The target was an XRE family transcriptional regulator from Bacteroidota, possibly a single domain of it: MDIQMEIFLKLLETVHFNQSEFARIVGKPPERVSEWKNGKHLPSFKQLLVMADKLGYNLNVELVKQRKIKKA

The starting binder was a nanobody of 119 residues: QVKLQESGGGLVQPGGSLRLSCASSVPISSMRGIGWYRQAPGKQRELVAGITIRGLIKYADSVKGRFTISRDDAKNTVFLQMNSLTTEDTAVYYCNAIVLERGRLLDYWGQGTQVTVSS

A model of the two together, with the target as the first chain:
């Protein structure tokens, strides 16, 4: 699953997946939110940052060094 | 298919209490969220209370402090304890589940249970 979809789902969860309330708070048409919800389109990272801010959240991205897998 | 069955509705006097149950045919832990909506005659269906798999809870302002949502994962059941009921709470109450399937969020609805608050 795309990272943009994961972020969108987390943001939508803050309003209990209420599409109409989400659209109202973030200032997007309900039709646009429906397209994201059904996976037809993905919001951009810029859109996700703006929407997170309107919902009262910061999006922070961290690079985590991969752990080496030891041989058996 | 997710199947939801509501129970616990009925007739109650103002100030009374009811406890609604929603039994699910699948584990609640497999859902993104589950909750209660209600629809009074001539009005739009509205969210009453919801809870997500990670424990985020939301109540409508009109029911805060009077209603409590809870879940029992072992019984695949979600509950709505309704206290201090008024005539404005009269509605059909629907259970709703949110499930992620094949990259889509899907809503599943029960058939509803009538709650009537009347003298």
């Amino acid at each position: 699953m795309d990272i943009q979809m994961e972020i969108f789902l987390k943001l939508l969860e803050t309003v209990h997946f209420n599409q109409s309330e989400f659209a109202r708070i973030v200032g997007k048409p309900p039709e646009r939110v429906s397209e994201w919800k059904n996976g037809k389109h993905l919001p951009s990272f810029k859109q996700l940052l703006v929407m997170a801010d309107k919902l009262g959240y910061n999006l922070n991205v961290e690079l985590v060094k991969q752990r080496k897998i030891k041989k058996a | 298919q997710v199947k939801l069955q509501e129970s616990g509705g009925g007739l109650v006097q103002p100030g009374g209490s009811l406890r609604l149950s929603c039994a699910s045919s699948v584990p609640i832990s497999s859902m993104r969220g589950i909750g209660w909506y209600r629809q009074a005659p001539g009005k739009q269906r509205e969210l009453v209370a919801g809870i997500t798999i990670r424990g985020l809870i939301k109540y409508a302002d009109s029911v805060k402090g009077r209603f409590t949502i809870s879940r029992d994962d072992a019984k695949n059941t979600v509950f709505l304890q309704m206290n201090s009921l008024t005539t404005e709470d009269t509605a059909v109450y629907y259970c709703n589940a949110i499930v992620l399937e094949r990259g889509r969020l899907l809503d599943y609805w029960g058939q509803g249970t009538q709650v009537t608050v009347s003298s």

Residues are numbered sequentially along each chain, not by an antibody scheme. All structures and outcomes were computed rather than measured, with each substitution's effect inferred from the predicted complex.

The site combined the target's helical residues L9, K10, E13, T14, V15, E21, K37 and N38 with its loop residues M1, H16 and F17. The binder's CDR2 took the more polar side, where T52, R54 and L56 gathered around target E13 and K58 formed a salt bridge with target E21. In CDR3, I98, L100 and L105 covered the target's nonpolar M1, L9 and F17. R32 of CDR1 also rested on target F17, and framework L47 on target H16.

Each round modified the reference, meaning the best design so far, which at first was the starting nanobody.

## Round 1: R32K/G33V/T52G

For the binder carrying R32K/G33V/T52G, predicted association with the target was disfavored relative to the reference. Binder R32 had rested on target F17, G33 had grazed H16 and F17, and T52 had hydrogen-bonded to E13. Glycine cannot supply threonine's hydroxyl, but the variant had no reliable pose, and the loss could not be assigned to any one substitution.

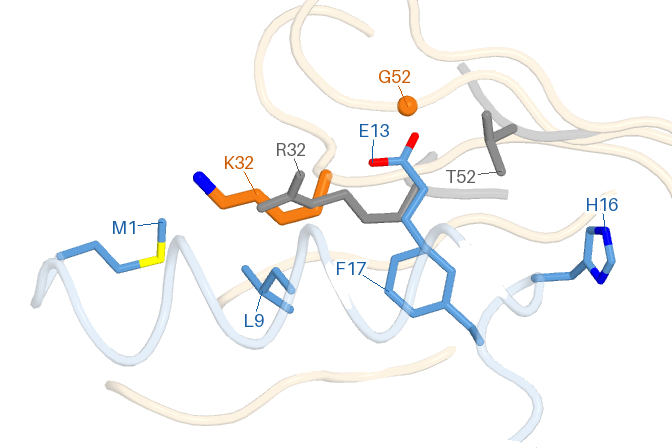
R32K and T52G, with old side chains in gray, new ones in orange, and target M1, L9, E13, H16 and F17 in blue. Dashes in these pictures mark polar contacts in a single prediction; a bond that most other predictions lack is treated as absent in the text.

## Round 2: L105T

The binder with L105T was expected to bind less avidly than the reference. This CDR3 leucine had lain against target L9, F17 and K37, with a hydrogen bond between its backbone and that of K37. The variant could not be placed with confidence, but threonine was plausibly too short and polar for this patch.

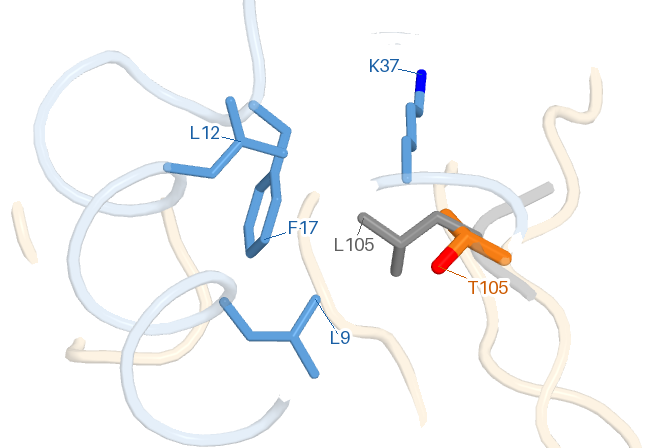
L105T laid onto the earlier design's pose, beside target L9, L12, F17 and K37.

## Round 3: K58R

Introducing K58R was predicted to improve binding. The CDR2 lysine had formed only the salt bridge with target E21. Arginine kept it, while also contacting target V15 and hydrogen-bonding to its backbone. The broad guanidinium group probably helped by serving two partners at once. K58R was carried forward.

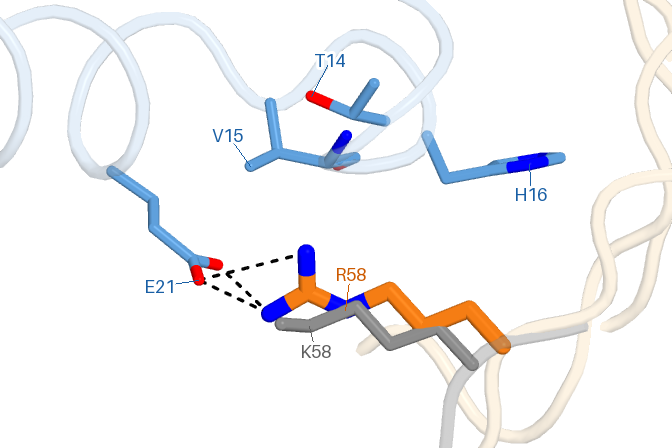
K58R with target T14, V15, H16 and E21.

## Round 4: L56I

With L56I installed, the nanobody was modelled as a roughly equivalent binder. Leucine in CDR2 had touched target E13 and T14, whereas isoleucine reached only E13, suggesting that the T14 contact mattered little. The reference kept leucine.

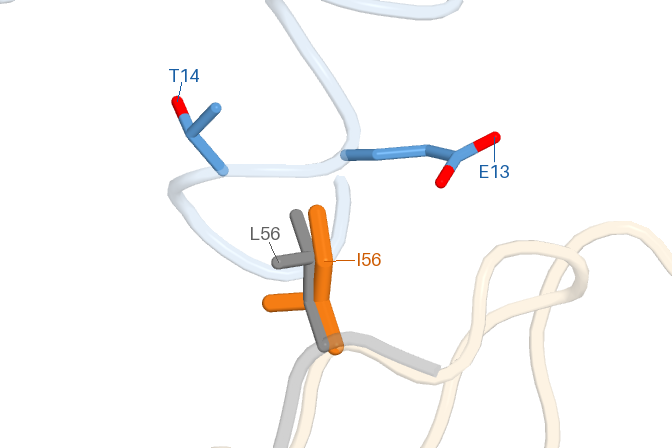
L56I beside target E13 and T14.

## Round 5: T52D

For the binder carrying T52D, computed association was strongly disfavored relative to the reference. The CDR2 threonine had both nestled against target E13 and hydrogen-bonded to it. No dependable pose emerged for aspartate. A likely reason was that it replaced a hydrogen-bond donor with a negative charge beside a glutamate.

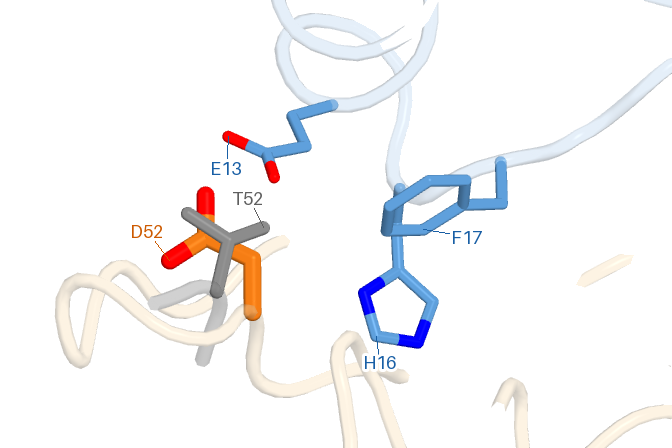
T52D with target E13, H16 and F17.

## Round 6: G33T/T52H/L56R

The binder with G33T/T52H/L56R was expected to bind far less avidly than the reference. Binder G33 had sat at the edge of target H16 and F17, while T52 and L56 had both met target E13. All three replacements were larger, so crowding was possible, but the uncertain pose and simultaneous changes left the cause open.

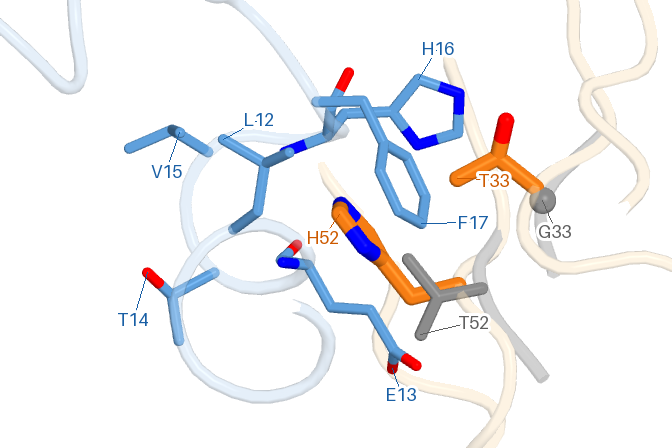
T52H and G33T laid onto the earlier design's pose, with target residues L12 through F17.

## Round 7: T52R

Introducing T52R was predicted to weaken binding greatly. A positive charge might seem a good replacement for threonine's hydrogen bond to target E13, yet the variant had no trustworthy placement. Since both charges fared badly here, the position probably needed a small, neutral donor that fitted closely.

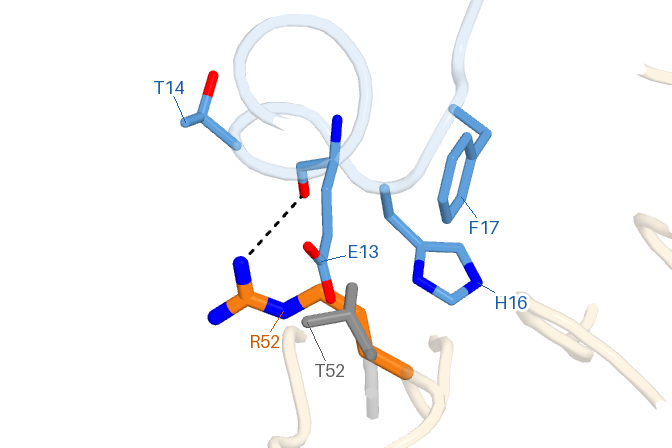
T52R near target E13, T14, H16 and F17.

## Round 8: I53V

With I53V installed, predicted binding was about equivalent to that of the reference. Both side chains only brushed target E13 from CDR2, so removing one carbon apparently changed little at the interface. Isoleucine stayed.

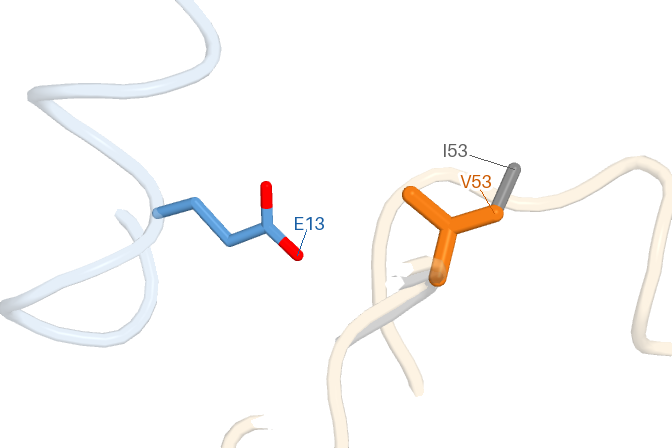
I53V beside target E13.

## Round 9: L105D

For the binder carrying L105D, modelled association was heavily disfavored relative to the reference. Leucine's contacts with target L9, F17 and K37 gave way to an unreliable pose. Burying a carboxylate against nonpolar side chains is costly, which may explain why this loss was larger than the one with threonine.

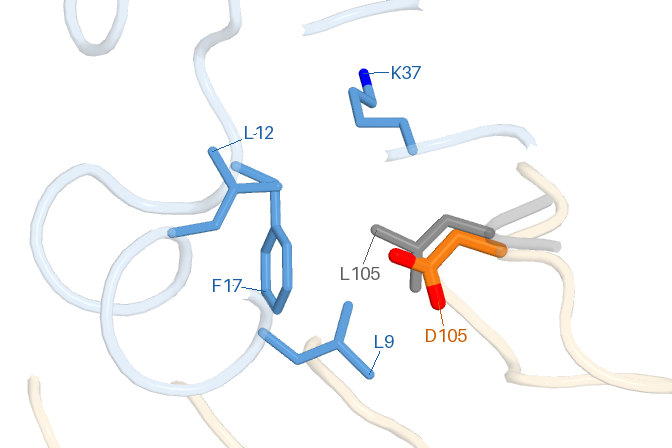
L105D laid onto the earlier design's pose, with target L9, L12, F17 and K37.

## Round 10: I98H

The binder with I98H was expected to bind more avidly than the reference. Histidine lay against target F17, as the CDR3 isoleucine had. Elsewhere, binder R54 gained a backbone hydrogen bond to target E13, and binder L56 lost contact with target T14. The benefit may have come from pairing two aromatic rings or from a small shift across the interface. I98H joined K58R in the reference.

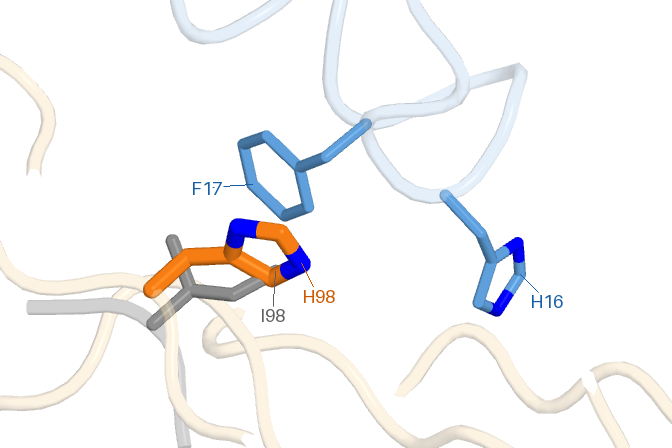
I98H with target H16 and F17.

## Round 11: L100Y

Introducing L100Y was predicted to strengthen binding. The CDR3 leucine had covered target M1 and L9, and tyrosine kept both while extending to M5. Flexible methionine side chains settle well against aromatic rings, so wider coverage of this nonpolar surface was a plausible explanation. L100Y was retained.

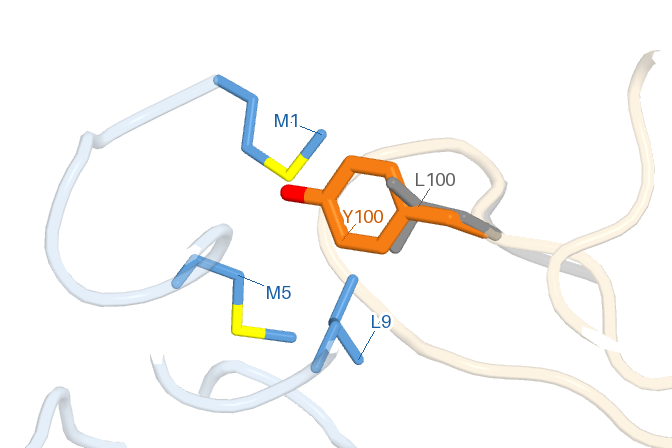
L100Y with target M1, M5 and L9.

## Round 12: L105I

With L105I installed, the nanobody was modelled as a far inferior binder. Isoleucine preserved leucine's contacts with target L9 and F17 and the backbone hydrogen bond to K37. It even regained packing against K37, which the reference had by then lost. The contacts therefore did not explain the result. Isoleucine, like threonine, branches next to the backbone, which may have suited this part of CDR3 poorly.

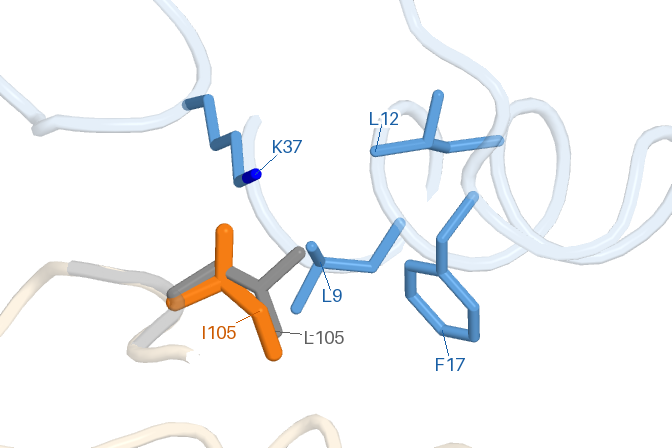
L105I beside target L9, L12, F17 and K37.

## Round 13: G33L

For the binder carrying G33L, predicted association was disfavored relative to the reference. The CDR1 glycine had scarcely reached target H16 and F17, whereas leucine pressed against both. More contact was no advantage here, perhaps because the side chain intruded where neighboring binder residues already met the target. That reading also fitted the combinations containing G33V and G33T.

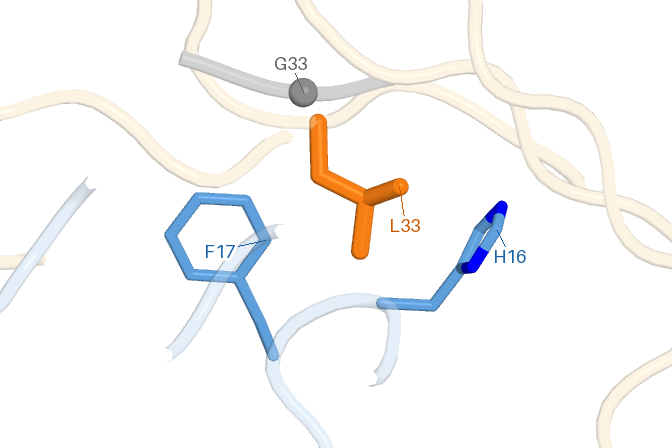
G33L with target H16 and F17.

## Round 14: G50A

The binder with G50A was expected to bind about as avidly as the reference. The added methyl group in CDR2 turned a glancing approach to target H16 into direct contact. There seemed to be room for it but little to gain, and glycine stayed.

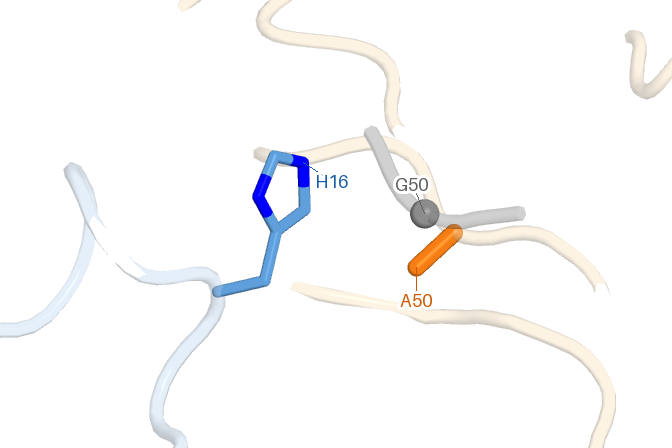
G50A beside target H16.

## Round 15: R54S/I57L/R104A

Introducing R54S/I57L/R104A was predicted to improve binding. Binder R54 had formed a salt bridge with target E13, but it had also lain against target K10, hydrogen-bonding to its backbone and bringing two positive charges close together. Serine gave up those interactions and hydrogen-bonded to E13 through both side chain and backbone.

Also in CDR2, L57 just grazed target H16, where I57 had made no lasting contact. In CDR3, A104 touched target N38 as arginine had. Relief of repulsion near K10 was a reasonable inference, although no variant separated the three substitutions. All three were carried forward.

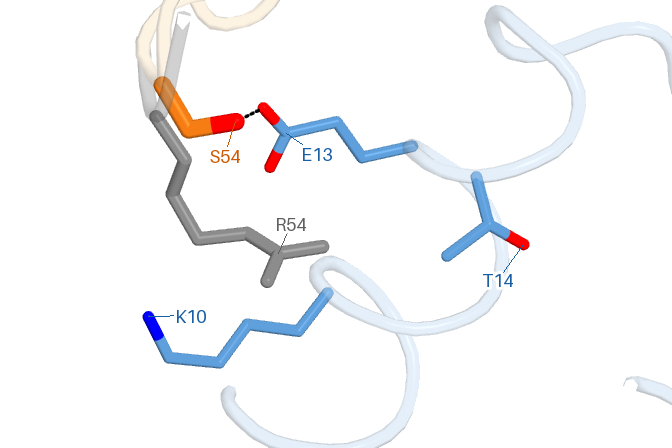
R54S with target K10, E13 and T14.

## Round 16: G50E/R58Y/A104V

With G50E/R58Y/A104V installed, the nanobody was predicted to be an inferior binder. Binder E50 hydrogen-bonded to target H16 and contacted H16 and F17, far more than glycine had done, while V104 kept alanine's contact with target N38. Y58 still touched target H16, but lost arginine's salt bridge with E21, contact with V15 and backbone hydrogen bond to H16.

Elsewhere, binder R32 gained a salt bridge with target E13, binder L105 gained packing against K37, and binder T52 lost contact with H16. The losses at position 58 may have outweighed the gains, but that substitution was not tested alone. The reference stood.

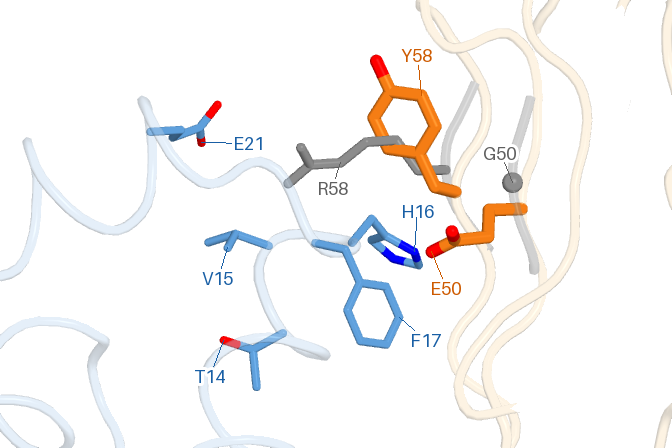
R58Y and G50E with target T14, V15, H16, F17 and E21.

## The resulting design

The best design overall carried R54S/I57L/K58R/I98H/L100Y/R104A. Its interface was modelled with confidence, and it was predicted to bind far better than the starting nanobody.

Its sequence was: QVKLQESGGGLVQPGGSLRLSCASSVPISSMRGIGWYRQAPGKQRELVAGITISGLLRYADSVKGRFTISRDDAKNTVFLQMNSLTTEDTAVYYCNAHVYERGALLDYWGQGTQVTVSS

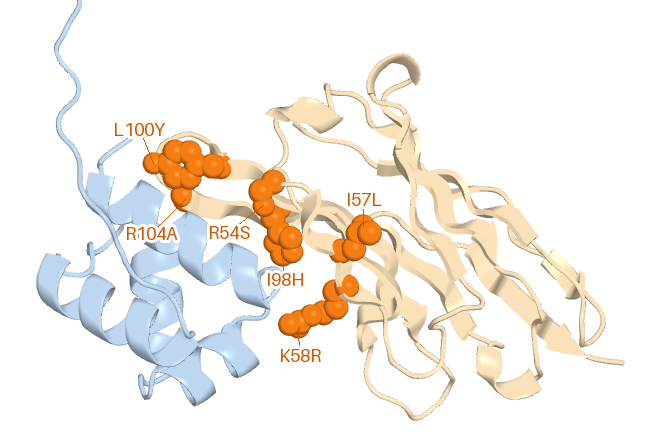
The whole final complex, with the target in pale blue, the binder in pale orange, and side chains that differ from the start as orange spheres.

On the target's nonpolar side, the predictions favored leucine at binder position 105, against target L9 and F17, with a backbone hydrogen bond to K37. Threonine, aspartate and even isoleucine all fared worse there. Aromatic side chains were preferred nearby, with histidine at 98 against target F17 and tyrosine at 100 across target M1, M5 and L9.

On the polar side, they favored small hydroxyl-bearing residues facing target E13: threonine at binder position 52 and, less certainly, serine at 54. Arginine was preferred at 58, where it linked target V15, H16 and E21. Conservative changes at binder positions 50, 53 and 56 made little difference.

The predictions argued against either charge at binder position 52, bulk at 33 and replacing leucine at 105, and more tentatively against a positive side chain beside target K10. Extra contacts alone were an unreliable guide, and the favored designs appeared to be those whose side chains matched the local shape as well as the chemistry.